Nanobody substitutions against a PqqD family protein

Target, a PqqD family protein from an unclassified Microbacterium: MTAGFRVTDRVGVIDEGEVLYAATLPRGPIVVLEGTAALVWREACSGPADTLVERITPLVDAGSIDIAGSVTTFMEDLVARGLLERT

Starting nanobody, numbered sequentially along the chain: QVQLQESGGGLVQAGGSLRLSCAASRSVYRINTGNWYRQPPGMQRELVATITNEGSTNYADSVKGRFTISRDRARNTVYLQMNSLKPEDTGVYYCNALVSESPLSVSVLYWGQGTQVTVSS

Predicted complex (target, then binder):
């Protein structure tokens, strides 16, 4: 089994394309994922973790940001919030 | 933890002006959609003005033409310019906003603690 991410049990997700809303049900705070954040969430949930940065890099305008570091920190935050879990 | 802080409230005579500011307690990447609410004495909190992430604005009918919401992206601050103030504008003014702490992060809605505005006749 290839390591990846999945939406944690009891997390509600509403995906409206450019914006994604997520919350731990029934009373967790709603977080909002816009633009690149929503893109990374979708890629994380649909493919292997070890290729995530490679799959994201061509899809974004990186400008001056560190893509690999930013994605790593973001995924750690999503897991820490209990929204996604590693598989 | 990020907190929003309002400033600029106070006592002013009717017809006067005040400018409220709403800023994060520490450096953040971006303040997205921002709102100003007010709670008049003994009444429910009501929406006064909105500025969207794209820069569109909306106002309550009671303040149109007198109040202007704006945002300074460089300072990550939302403002409410209040002109031609009336006694019925008296209340505690609260900001809230969606805040991103980094270029790649979730956005979370935060509230400020409120600032008192008192308009004397």
């Amino acid at each position: 089994m290839t390591a990846g991410f999945r939406v944690t049990d009891r997390v509600g997700v509403i995906d409206e394309g450019e914006v994604l809303y997520a919350a731990t049900l029934p009373r967790g705070p709603i977080v909002v994922l816009e633009g690149t954040a929503a893109l990374v969430w979708r890629e994380a949930c649909s493919g292997p973790a070890d290729t995530l940065v490679e799959r994201i890099t061509p899809l974004v305008d990186a400008g001056s940001i560190d893509i690999a570091g930013s994605v790593t920190t973001f995924m750690e935050d999503l897991v820490a919030r209990g929204l996604l879990e590693r598989t | 933890q990020v907190q929003l802080q309002e400033s600029g409230g106070g006592l002013v005579q009717a017809g006067g002006s005040l400018r409220l500011s709403c800023a994060a307690s520490r450096s953040v990447y971006r303040i997205n959609t921002g709102n100003w609410y007010r709670q008049p004495p003994g009444m429910q909190r009501e929406l006064v003005a909105t500025i969207t992430n794209e820069g569109s604005t909306n106002y309550a009918d009671s303040v149109k033409g007198r109040f202007t919401i704006s945002r300074d992206r460089a300072r990550n601050t939302v403002y409410l310019q209040m002109n031609s103030l009336k006694p019925e504008d008296t209340g505690v003014y609260y900001c809230n906003a969606l805040v991103s702490e980094s270029p790649l992060s979730v956005s979370v809605l935060y509230w400020g603690q409120g600032t008192q505005v008192t308009v004397s006749s």

All structures and binding outcomes here are computed predictions, not measurements.

1. Problem: What do P103L, S107I and V108M do in the nanobody's CDR3 loop? Solution: They are predicted to impair binding. L103 rests against target I65 as proline does. I107 keeps the backbone hydrogen bond to target V32 and adds packing with V32 and E34, while M108 lies against target P29 and V31, where valine only grazes V31 and R81. The added contact does not explain the decline, and the starting nanobody remains the working design.

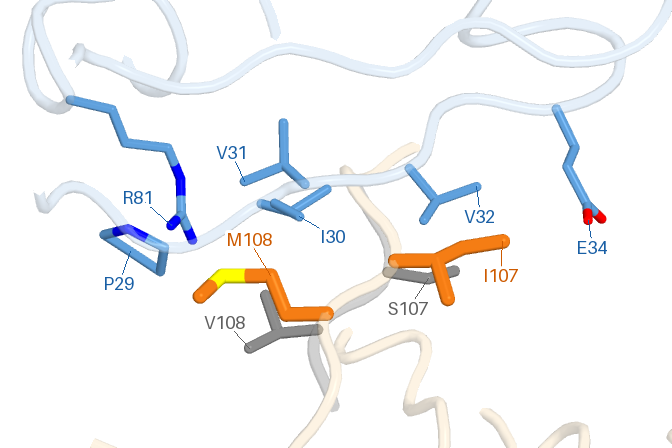
S107I and V108M near target P29, V31, V32 and E34, with old side chains gray, new ones orange and target residues blue. The close-ups each come from a single predicted structure, whose polar contacts are dashed; the text counts only contacts that most of the models share.

2. Problem: How does the design fare with V99I, L104M and V106L in CDR3? Solution: It ranks far worse, with no reliable placement on the target. In the working design, V99 makes no lasting contact, L104 sits among target T36, A37, V40, S70, V71 and F74, and V106 meets target V31, L33 and R81. All the replacements are hydrophobic, so shape may matter here as well as polarity.

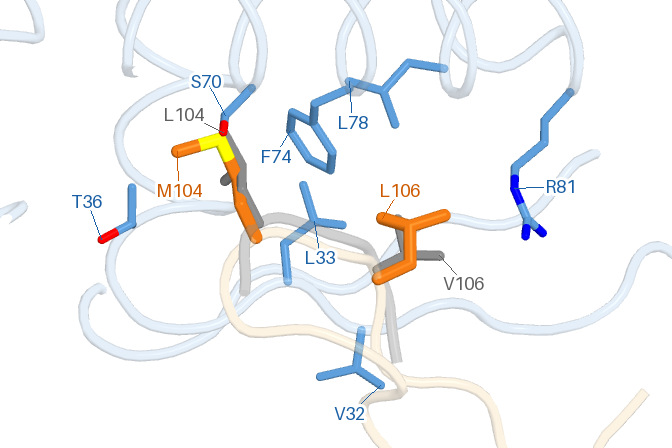
V106L and L104M with target L33, T36, S70, F74 and R81.

3. Problem: What follows from L98S, S105T and S107G in CDR3? Solution: The predicted effect is strongly negative, and the binding position becomes uncertain. Originally, L98 brushes target V32, S105 brushes target A37 and F74, and S107 pairs its backbone with V32. Glycine could keep that bond but may loosen the loop, though its role is not isolated.

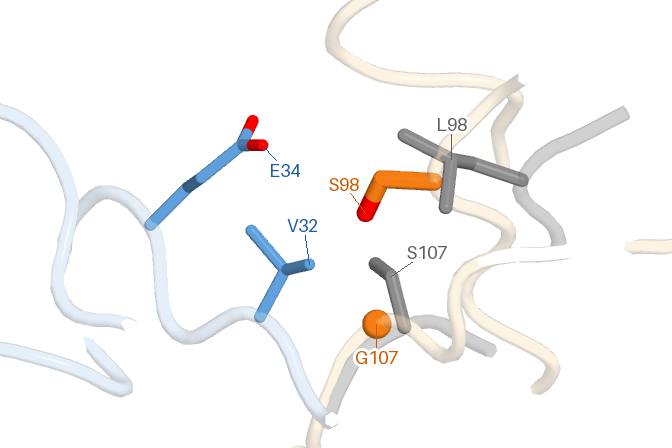
S107G and L98S beside target V32 and E34.

4. Problem: What happens when N32L in CDR1 joins L104W and S105K in CDR3? Solution: The result is a much poorer predicted binder, without a dependable model of the complex. Leucine cannot make the side-chain hydrogen bond that N32 offers target E34. Tryptophan and lysine also bring considerable bulk near target A37 and F74, so crowding may contribute.

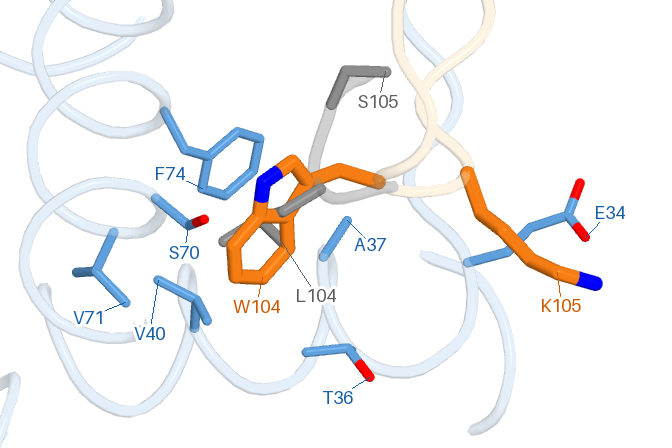
L104W and S105K with target E34, T36, A37 and F74.

5. Problem: What does S105T do alone? Solution: It is predicted to impair binding. Like serine, threonine only skims target A37 and F74, and it now skims D77 too. These light contacts explain little, but a branched side chain may restrict the loop's backbone at this position.

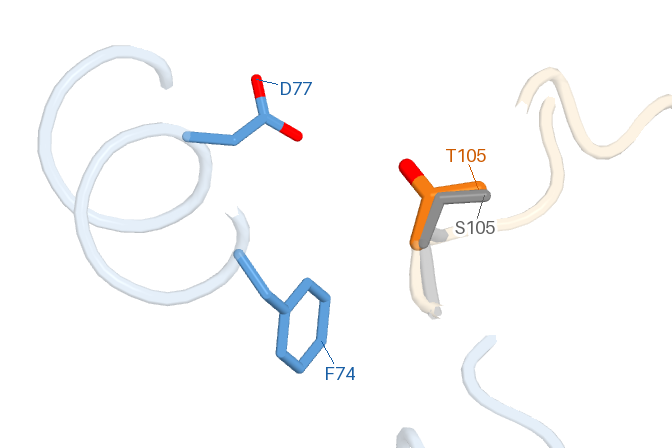
S105T beside target F74 and D77.

6. Problem: How does P103S compare with the working design? Solution: It ranks about the same. Serine gives up proline's contact with target I65, while nanobody N53 in CDR2 gains a hydrogen bond to target E34. The I65 contact seems dispensable, or its loss is offset. The substitution is not kept.

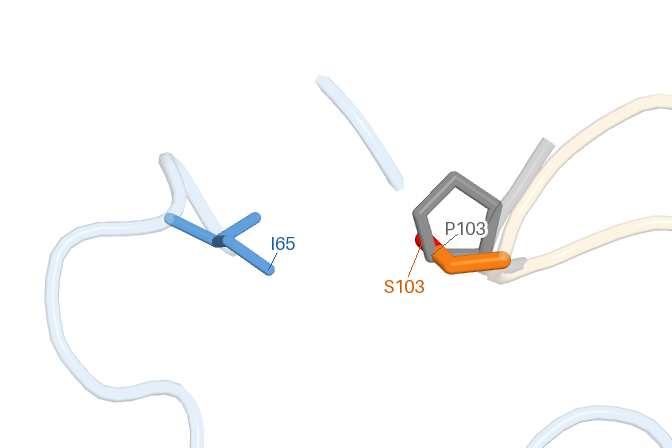
P103S beside target I65.

7. Problem: What is the effect of L104Q? Solution: The design ranks far worse and cannot be placed with confidence. Leucine occupies a largely nonpolar patch on the target's helices, including A37, V40, V71 and F74. Glutamine's amide is probably costly to bury there, and since it is the only change, position 104 emerges as a likely anchor.

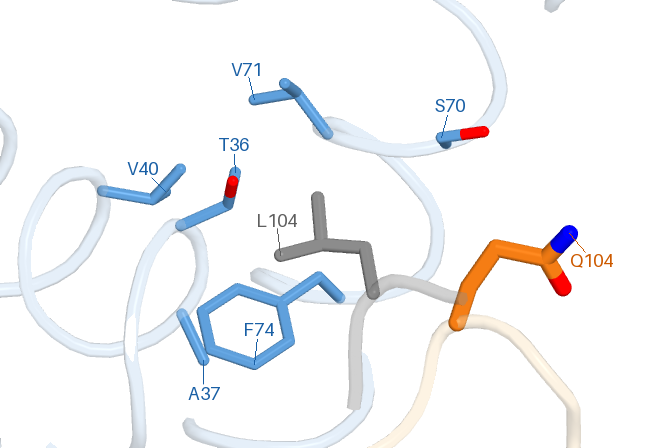
L104Q among target T36, A37, V40, S70, V71 and F74.

8. Problem: How do N32G, L104I and S107R act together? Solution: Their predicted effect is negative. G32 loses the hydrogen bond to target E34, while R107 forms a salt bridge with E34 and keeps the backbone bond to target V32. I104 retains target T36, S70 and F74 but lets go of A37, V40 and V71. The salt bridge may not repay these losses, though no single substitution can be blamed.

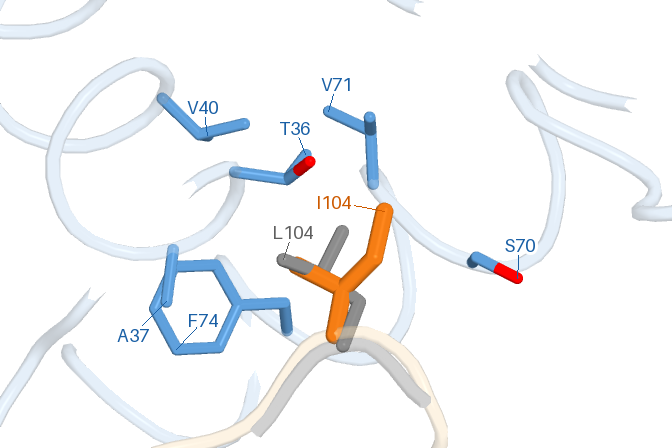
L104I among target T36, A37, V40, S70, V71 and F74.

9. Problem: What comes of N53K in CDR2 with L104N and V106S in CDR3? Solution: They are predicted to impair binding severely, leaving no trustworthy arrangement of the two proteins. N53 has only slight contact with target E34, whereas L104 and V106 cover nonpolar target residues such as F74, V31 and L33. Making both polar probably weakens that packing, consistent with L104Q.

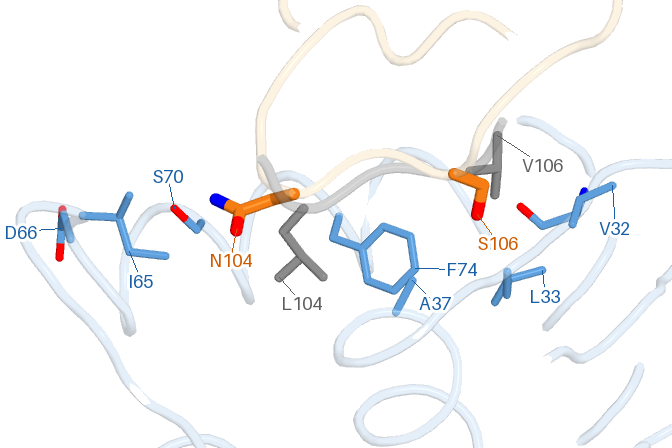
L104N and V106S, overlaid on the earlier design's pose, with target L33, A37, S70 and F74.

10. Problem: What does N32A change in CDR1? Solution: Predicted binding is essentially unchanged. Alanine loses the hydrogen bond to target E34, but nanobody R30 forms a salt bridge with that glutamate. E34 apparently accepts different partners. The working design is still the starting nanobody.

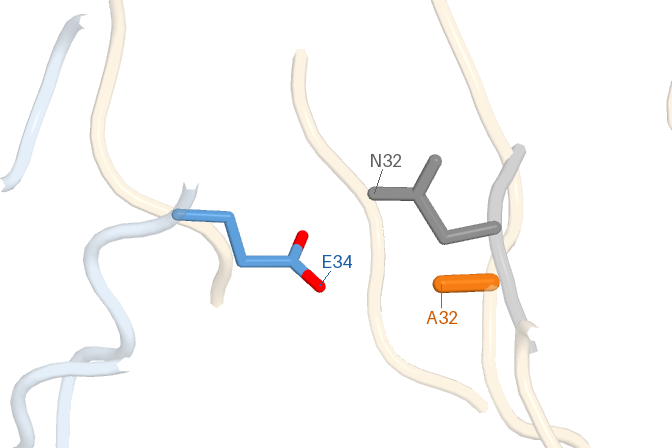
N32A beside target E34.

11. Problem: How does CDR3 respond to L104I, S105G and V106M? Solution: The design is a better predicted binder and becomes the working design. I104 gives up target V40 and V71 but stays against T36, A37, S70 and F74, adding backbone hydrogen bonds to T36 and A37. G105 replaces serine's glancing contacts with a backbone bond to target E34. M106 keeps target V31 and L33 and trades R81 for F74. Elsewhere, nanobody V108 settles against target P29, and nanobody E101 forms a salt bridge with target R81, albeit near the like-charged D77. Glycine may let the backbone approach more closely, but the credit belongs to the combination: L104I also appears in design 8, which ranks worse.

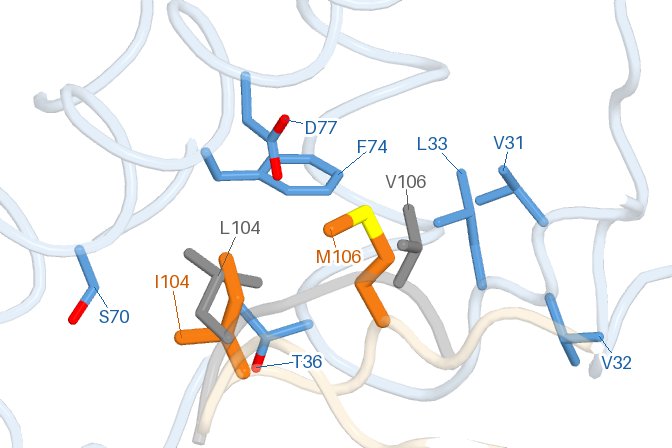
L104I and V106M with target V31, L33, T36, S70 and F74.

12. Problem: What do I104P, S107Y and Y110T do in this remodelled CDR3? Solution: The design ranks far worse, and its position on the target is unresolved. Proline lacks the amide hydrogen that I104 can offer in backbone bonding near target T36 and A37. Tyrosine adds bulk where S107 pairs with target V32. Threonine is probably too short to replace Y110, which lies against target P29 and hydrogen-bonds to R81.

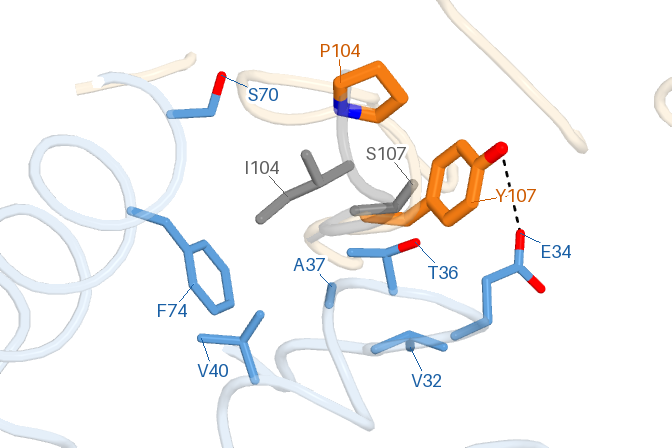
I104P and S107Y with target V32, E34, T36, A37 and F74.

13. Problem: What results from I104Y, L109V and Y110Q? Solution: This is a far poorer predicted binder, with no credible docked structure. Tyrosine puts a large ring in isoleucine's place by target F74. Valine shortens L109, which contacts target I30 and bonds to its backbone, and glutamine removes the ring beside target P29. Any of these could disturb the fit.

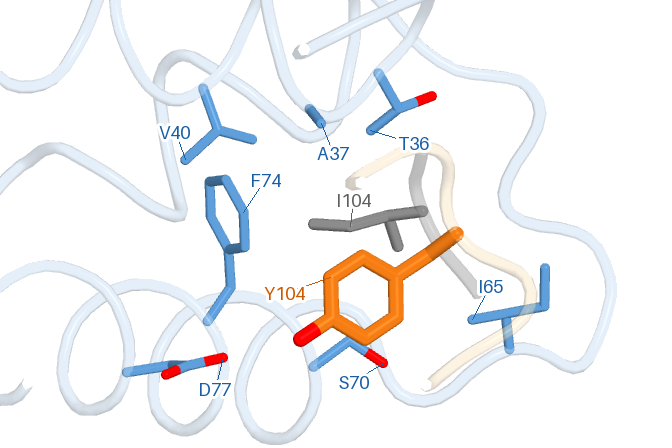
I104Y among target T36, A37, S70 and F74.

14. Problem: How does the working design take G105L, V108I and Y110T? Solution: The predicted effect is large and negative, and no binding mode is well supported. Leucine may obstruct the backbone bond between G105 and target E34. Isoleucine enlarges V108 against target P29 and V31, and threonine again displaces the tyrosine that reaches target R81. Their separate effects are unknown.

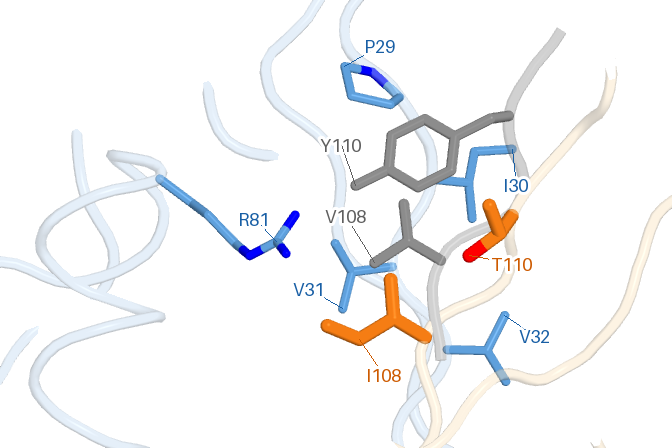
V108I and Y110T with target P29, V31 and R81.

15. Problem: What do V99I, P103S and L109W do together? Solution: They are predicted to improve binding, and all are carried forward. Position 99 still has no lasting target contact, and S103 grazes target S70, where proline grazes both I65 and S70. W109 keeps leucine's packing and backbone bond with target I30. Nanobody I104 loses target S70, and V108 loses target P29. Tryptophan may cover I30 more fully, but the contacts do not account for the gain.

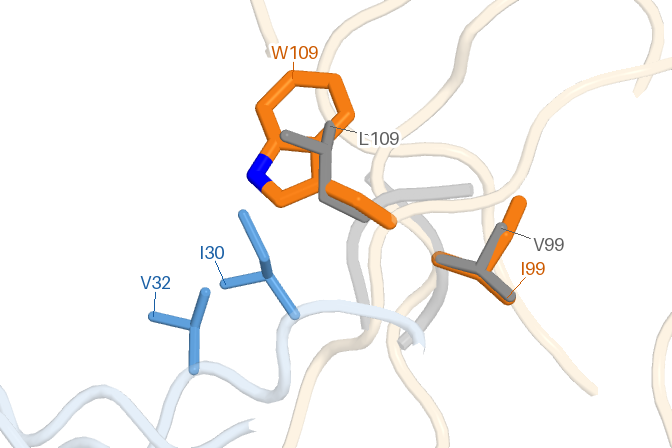
L109W and V99I with target I30 and V32.

16. Problem: What does S103N do on its own? Solution: The design ranks better and becomes the working design. Where serine only brushes target S70, asparagine hydrogen-bonds to it, and nanobody I104 regains its packing against S70. The longer polar side chain probably reaches this helix more easily and steadies the neighbouring anchor.

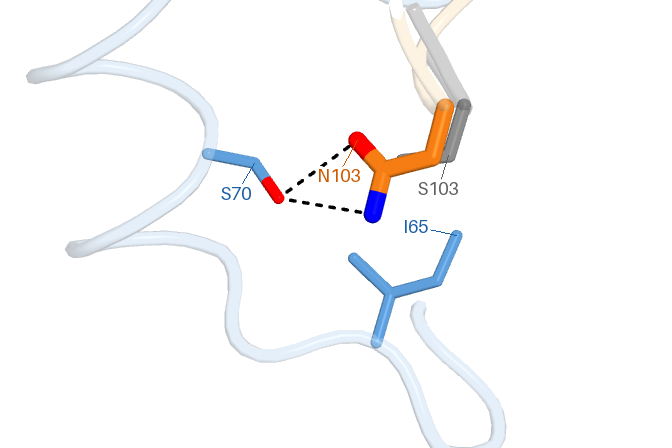
S103N beside target I65 and S70.

17. Problem: What is the outcome of E101T, N103V and I104Y? Solution: They are predicted to impair binding greatly and are not kept. T101 only grazes target D77 and R81, easing the like-charge contact but losing the salt bridge. V103 loses the bond to target S70, and nanobody Y110 loses its bond to R81. Y104 keeps isoleucine's contacts, adds target V40 and V71, and hydrogen-bonds to S70 and the V71 backbone. Its wider contact apparently cannot offset the lost polar links, or the ring carries a cost of its own.

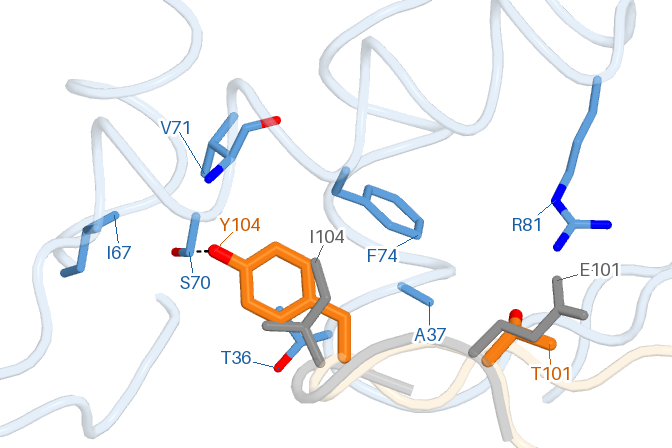
I104Y and E101T with target T36, A37, S70, V71, F74 and R81.

The best overall is design 16, which carries V99I, P103N, L104I, S105G, V106M and L109W. It ranks far better than the starting nanobody and has a confidently predicted interface.

Final sequence: QVQLQESGGGLVQAGGSLRLSCAASRSVYRINTGNWYRQPPGMQRELVATITNEGSTNYADSVKGRFTISRDRARNTVYLQMNSLKPEDTGVYYCNALISESNIGMSVWYWGQGTQVTVSS

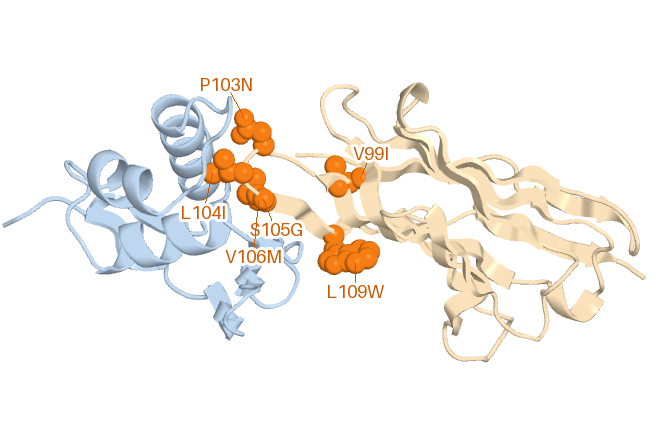
The final complex, with the target pale blue, the nanobody pale orange and side chains that differ from the start as orange spheres.

The predictions favor a CDR3 that runs along the target's backbone, with nanobody W109, S107, G105 and I104 bonding to target I30, V32, E34 and A37, respectively. Position 104 suits leucine or isoleucine against target T36, A37, S70 and F74. Glycine at 105 and methionine at 106, which covers target V31, L33 and F74, are favored in combination with I104, and hydrophobic residues at 108 and 109 cover target V31 and I30. Around this core, the favored design has asparagine at 103 for target S70, while nanobody E101, Y110 and framework Q1 engage target R81.

The predictions argue against glutamine at 104 and threonine at 105, each unfavorable alone. Other polar residues, aromatic rings or proline at 104, bulky residues at 105 and replacements of Y110 also look risky, although they appear only alongside other substitutions. Extra contact by itself is no assurance of better predicted binding.